# Changes to a nanobody against a DUF4810 domain-containing protein

Target, a DUF4810 domain-containing protein from Aliiglaciecola litoralis: MYYWGNYSSTLYHYKKNLTDEKLAEHKKSLLEIITKSNELELNTPPGVYAELGYIYYNAGDFIKAEEYISLEAKTYPESQYFMNQILLKINENK

Starting nanobody, numbered sequentially along the chain: QVQLVESGGGLVQAGGSLRLSCAVSGRPSSNYAMGWFRQAPGKEREFVATISPSGELTLYADSVKGRFTISRDTAKNMVFLQMNSLKIEDTALYYCAVPLNRGLWFSEEPSAYNYWGQGTQVTVSS

The predicted pose of the binder on its target:
């Protein structure tokens, strides 16, 4: 069981209008999901850490990008191959 | 070469608080994850808490969650462990550690950590 909060709404609005404002709203939604999941003693949903990693990667924060991508791979081992490919790409930009 | 020095240990009554410090020297510490481990007499070294290189992400052992807080001060190259509501079972030698690489910042396994301090003793009395 996962807590998704406003994920679908903020993702839709960001993809419809790729502004800094909509990105910040989606990032806030992703962070809220992590906080509420911890409070509910639930795992953060699959992909949430990875999306935050991608947001940080595109912002040039490769340290945070690596941190979130590695946590996704730990939390969801089935994602390890894909996460490892992303980690290689992050290291190429260092 | 990375060197780690813990401080802030001591004797404290149950229910009290202590703040442990870990001073990091050598390579830039802001790019390394940092972990706290503890070892009670006759027991294996156990995970307490870890903080990611940026300081944004933290993980805690279930036994300390809600009572202990890991933090870092990048300006001073220091990592801290604030320990509140201390219990007798928190009595241990506390170590700070840096993992072999920052991609393992989340690791709860001592074997993932290459650099260790000498430890600081925390003793909780009734």

All structures and binding effects were predicted rather than measured, and may be mistaken.

## 1. E56M and R102Q

Carrying E56M in CDR2 and R102Q in CDR3, the binder was predicted to bind more weakly than the starting design, which remained the reference. Each change removed a charge, but neither design could be placed reliably on the target, so no contacts explained the result.

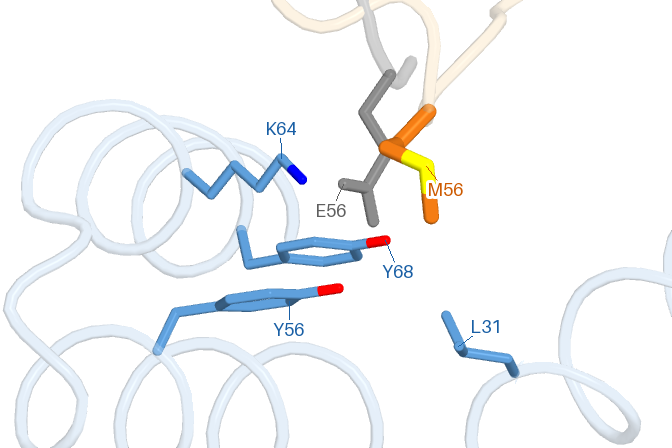
E56M with target L31, Y56, K64 and Y68; close-ups show the old side chain in gray, the new one in orange and target residues in blue. Dashes in these pictures mark polar contacts in a single prediction; the text follows the consensus of the predictions, so the two can differ.

## 2. E108L

E108L in CDR3 amounted to a downgrade in predicted binding. Replacing the acid with a hydrophobic side chain left the binder's position unresolved and the cause of the decline unclear. The reference was kept.

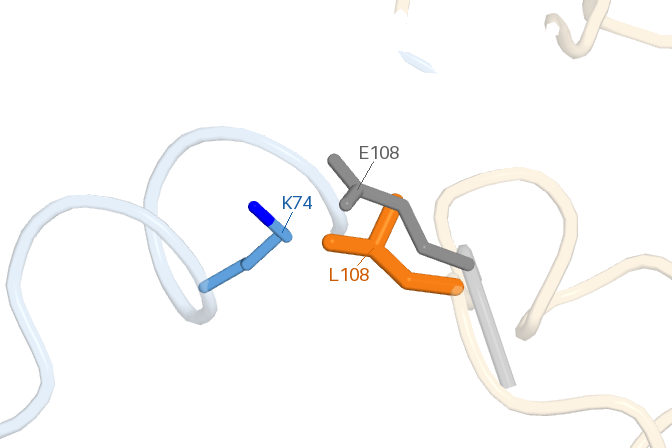
E108L with target K74.

## 3. E108R

For E108R, the computed result was tighter binding. The binder now had a discernible pose, with R108 grazing target N38 and E39. A positive charge plausibly suited this acidic neighborhood, since merely removing the negative charge with leucine had not helped. This candidate became the reference.

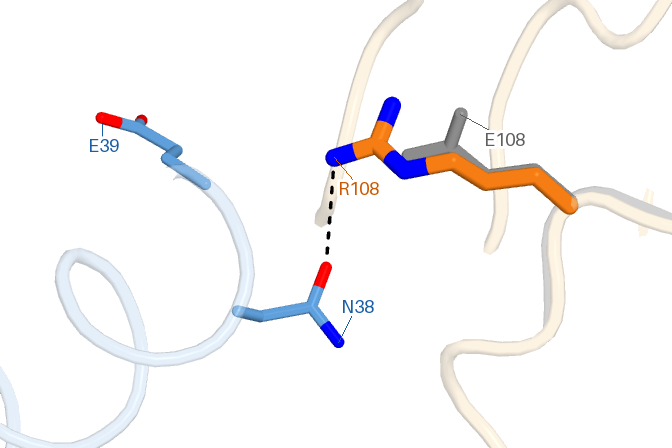
E108R with target N38 and E39, the old binder laid onto the new pose.

## 4. E56L

With E56L in CDR2, predicted affinity was severely compromised. In the reference, binder E56 lay against target L31, Y56 and K64, hydrogen-bonded to target Y56 and Y68, and formed a salt bridge with K64. Leucine could supply nonpolar contact but none of these polar bonds, which probably explained why the pose was lost. The change was discarded.

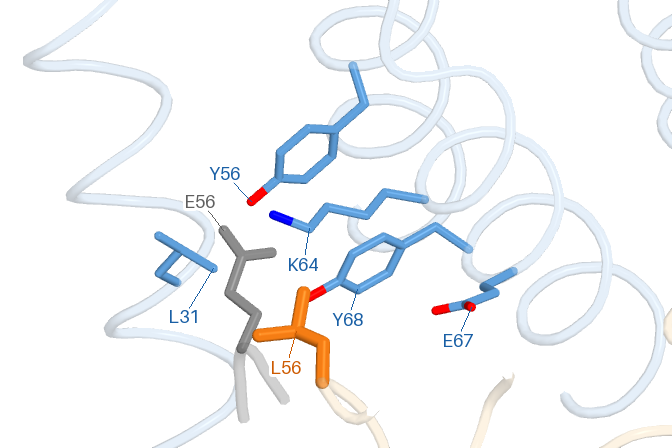
E56L with target L31, Y56, K64, E67 and Y68.

## 5. S54R

S54R in CDR2 was expected to lower affinity sharply. Binder S54 had rested against target K64 and hydrogen-bonded to target E67 through both backbone and side chain. With arginine, no dependable pose emerged. Although it could in principle pair with E67, it may have been too long for the site or repelled by K64. The reference stood.

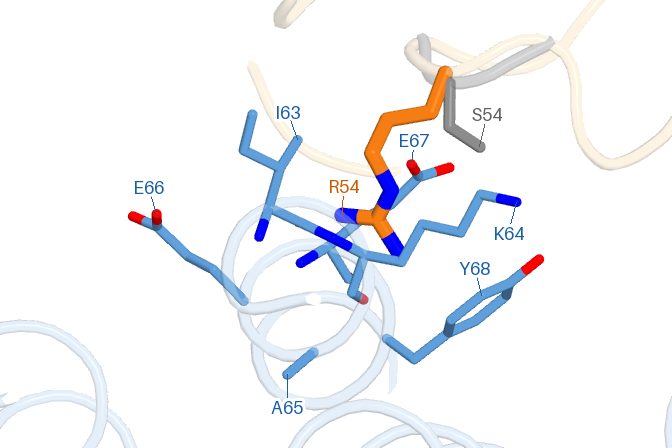
S54R laid onto the earlier design's pose, with target residues including K64, E66 and E67.

## 6. E56W and W105Y

In the presence of E56W and the CDR3 change W105Y, modelled binding appeared greatly diminished. The reference's bonds from E56 to target Y56, Y68 and K64, and its contact between W105 and target L71, gave way to an uncertain pose. Losing the carboxylate may have sufficed, so W105Y could not be judged separately. Neither change was kept.

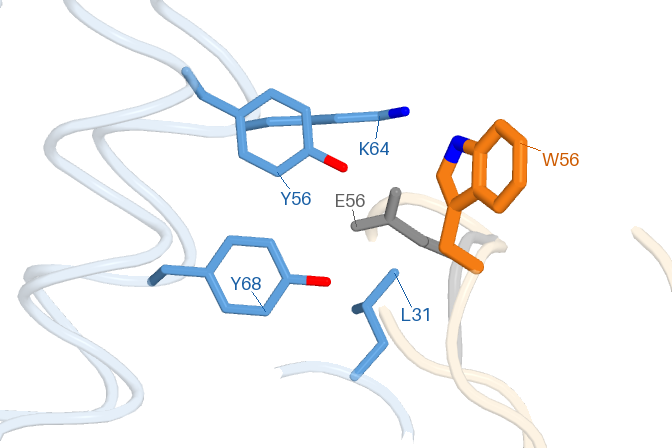
E56W laid onto the earlier design's pose, with target L31, Y56, K64 and Y68.

## 7. E56D

Carrying E56D, the binder was predicted to be far weaker than the reference, and it no longer settled on the target. Aspartate retained the charge but was shorter by one methylene group. This suggested that glutamate's reach was also needed to engage target Y56, Y68 and K64 together. E56 was retained.

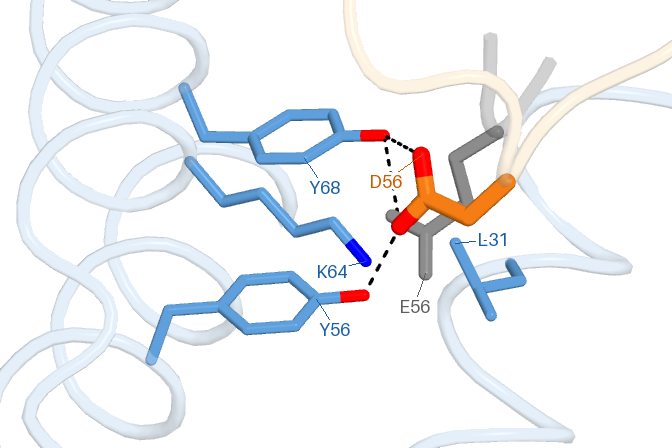
E56D with target L31, Y56, K64 and Y68.

## 8. F106W

F106W in CDR3 represented a step down in predicted binding and was dropped. Binder F106 had lain against target N38, whereas the tryptophan candidate could not be positioned with certainty. The larger ring may have fitted poorly beside that small polar residue.

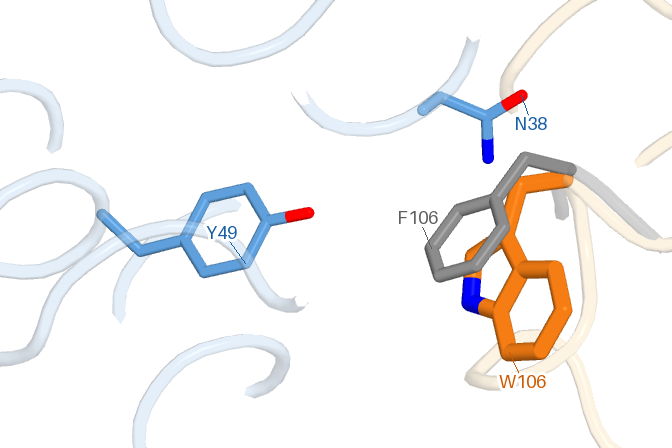
F106W laid onto the earlier design's pose, with target N38 and Y49.

## 9. P53G and L57F

The computation for P53G with L57F, both in CDR2, gave much weaker binding. Binder P53 had contacted target E67, and binder L57 had nestled against target I34 and Y68; afterwards the pose was undefined. Glycine may have loosened the loop, or phenylalanine may have crowded the hydrophobic patch, but the effects could not be separated. Both were set aside.

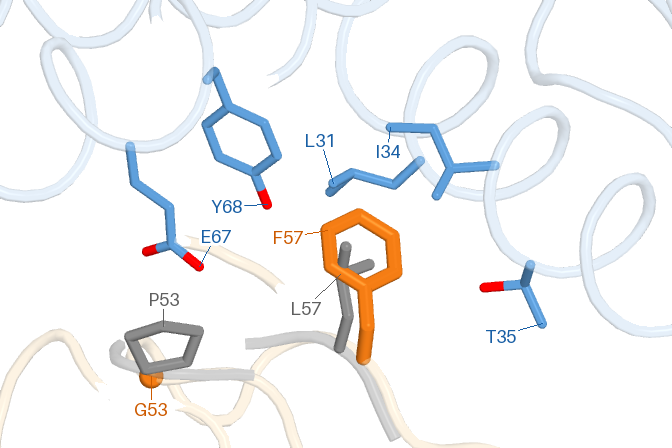
P53G and L57F with target L31, I34, T35, E67 and Y68.

## 10. P53W

With P53W, predicted affinity was improved. Proline's contact with target E67 was replaced by a hydrogen bond from the backbone of W53 to the same residue. Proline lacks an amide hydrogen, so the gain may have come from freeing a backbone donor more than from the indole ring. The candidate became the reference, carrying P53W and E108R.

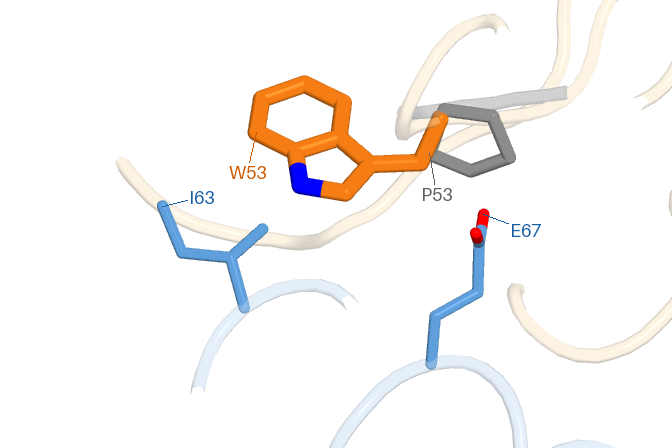
P53W with target I63 and E67.

## 11. F106H and N114D

Together, F106H and N114D in CDR3 were expected to raise affinity. In the reference, F106 only brushed target N38; H106 both lay against it and hydrogen-bonded to it, as suits a polar ring beside an amide. Binder L59 also gained contact with target E39, and binder R108 with target E41. Position 114 made no lasting contact before or after. Histidine was therefore the likelier contributor, although neither change was tested alone. Both entered the reference.

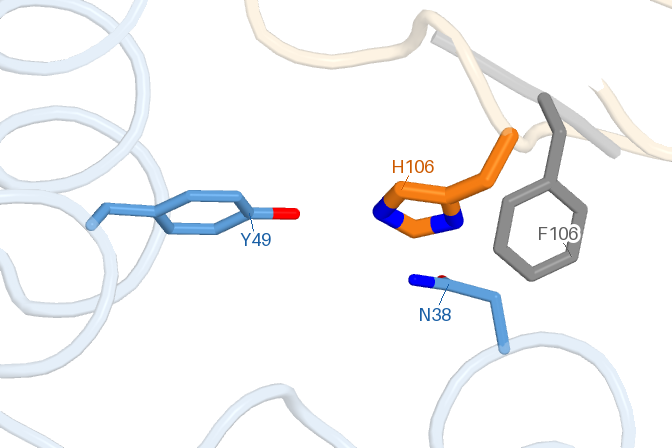
F106H with target N38 and Y49.

## 12. G103I

In the presence of G103I in CDR3, predicted binding appeared essentially unaffected. Glycine had skimmed target L71 and K74, whereas isoleucine pressed against target E67, S70, L71 and K74, and binder W53 gained contact with target E66 and E67. The added contact brought no clear benefit, perhaps because much of that surface was polar. The reference kept G103.

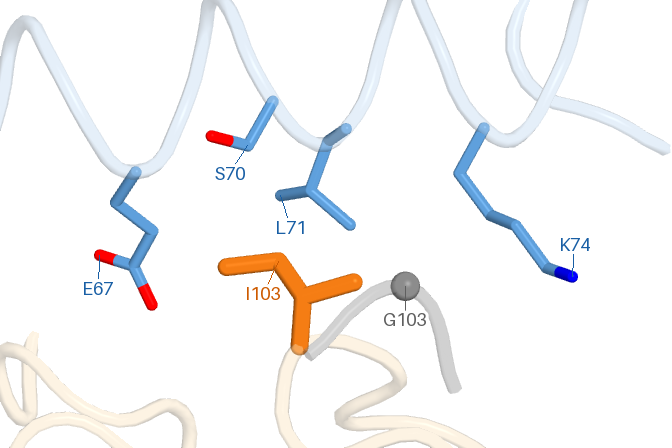
G103I with target E67, S70, L71 and K74.

## 13. S52D

Carrying S52D in CDR2, the binder was predicted to be much weaker than the reference. Binder S52 had made only glancing contact with target E67, yet aspartate left no reliable pose. A larger side chain, with like charge next to E67, may have disturbed the neighboring hydrogen bonds from binder W53 and S54. The change was rejected.

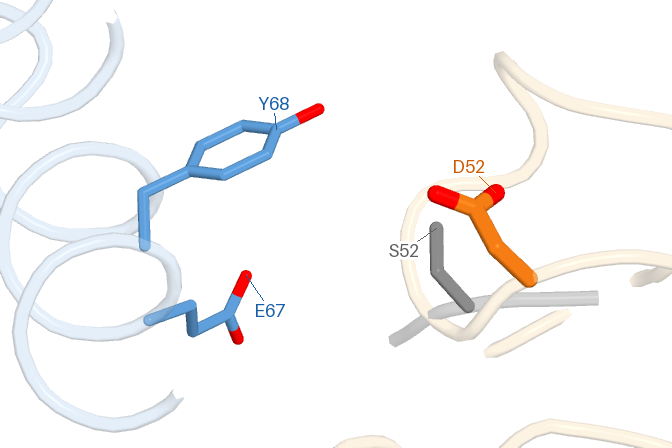
S52D with target E67 and Y68.

## 14. E56A

E56A amounted to a major downgrade in modelled binding, leaving the reference in place. Alanine could not make glutamate's bonds to target Y56, Y68 and K64, and the binder's placement became uncertain. Because alanine added no bulk, the result pointed to lost interactions rather than crowding.

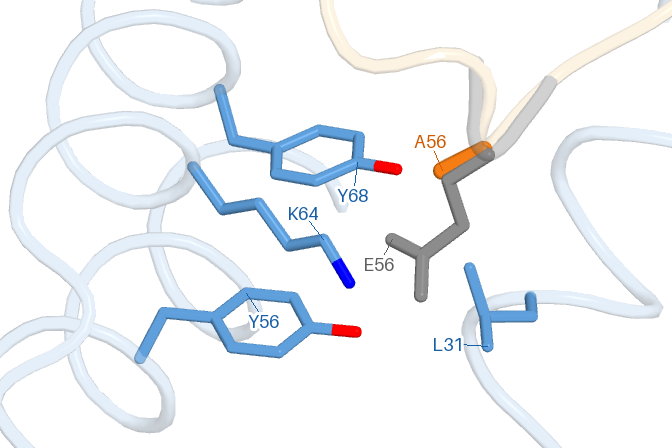
E56A laid onto the earlier design's pose, with target L31, Y56, K64 and Y68.

## 15. E56Y and G103T

For E56Y with G103T, the computed binding was far weaker. Neither the E56 network nor the light contact of G103 with target L71 and K74 could be recovered in a credible pose. Tyrosine could hydrogen-bond but could not replace the salt bridge to target K64. Since position 103 had tolerated isoleucine, E56Y was the more likely cause, though it was not isolated. Neither change was carried forward.

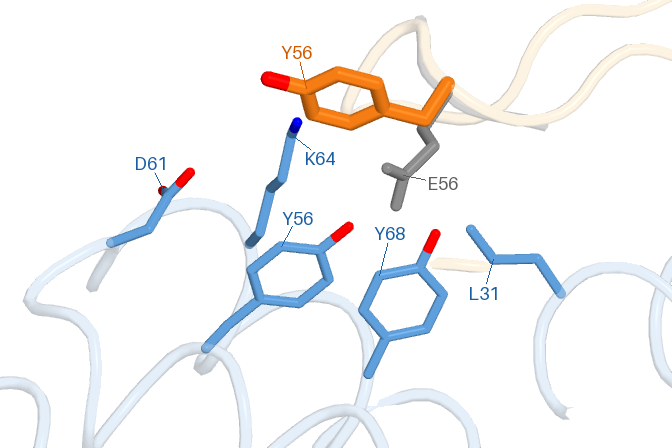
E56Y laid onto the earlier design's pose, with target L31, Y56, D61, K64 and Y68.

## 16. S52F

With S52F, predicted affinity was heavily compromised, and the reference was unchanged. Serine's slight contact with target E67 gave way to an unresolved pose. As both an acidic and an aromatic replacement had this effect, limited space was a simpler explanation than charge alone.

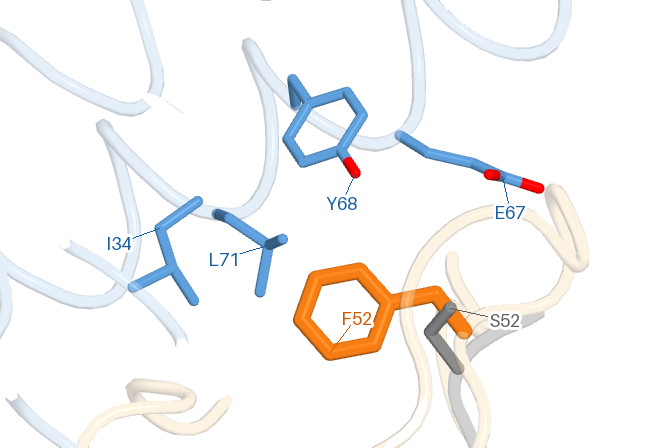
S52F with target I34, E67, Y68 and L71.

## The final design and what the target favored

The best design was candidate 11, carrying P53W, F106H, E108R and N114D. It was predicted to bind far better than the starting nanobody, with moderate confidence in the modelled interface.

Final sequence: QVQLVESGGGLVQAGGSLRLSCAVSGRPSSNYAMGWFRQAPGKEREFVATISWSGELTLYADSVKGRFTISRDTAKNMVFLQMNSLKIEDTALYYCAVPLNRGLWHSREPSAYDYWGQGTQVTVSS

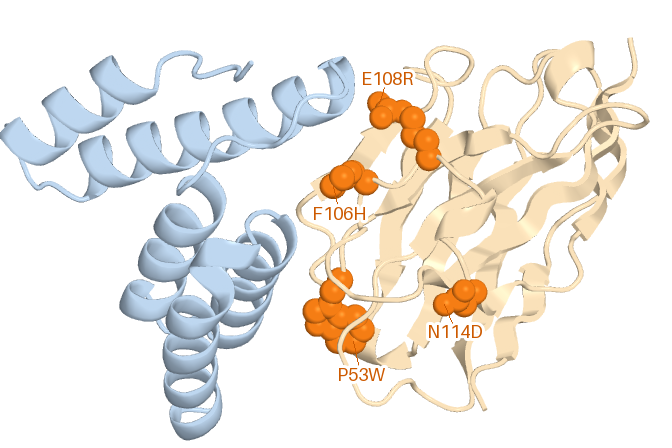
The final complex, with the target in pale blue, the binder in pale orange and side chains that differ from the start as orange spheres.

The predictions favored a CDR2 anchored by glutamate at position 56, with the charge and length to reach target Y56, Y68 and K64. They also favored serines at binder positions 52 and 54, and tryptophan at 53, whose backbone joined S54 in bonding to target E67. Binder L57 covered target I34 and Y68.

In CDR3, W105 contacted target I34, N38 and L71 and hydrogen-bonded to target Y49, although its contribution was never isolated. The favored design placed a small polar ring, H106, beside target N38. Arginine was preferred at 108, where it bonded to the backbone of N38 and lay against target E41. Nearby, binder L59 contacted target N38 and E39, and framework K65 formed a salt bridge with E39.

The predictions argued against replacing binder E56, even with aspartate, against larger side chains at 52, 54 or 106, and against leucine at 108. Extra hydrophobic contact at 103 offered no evident gain.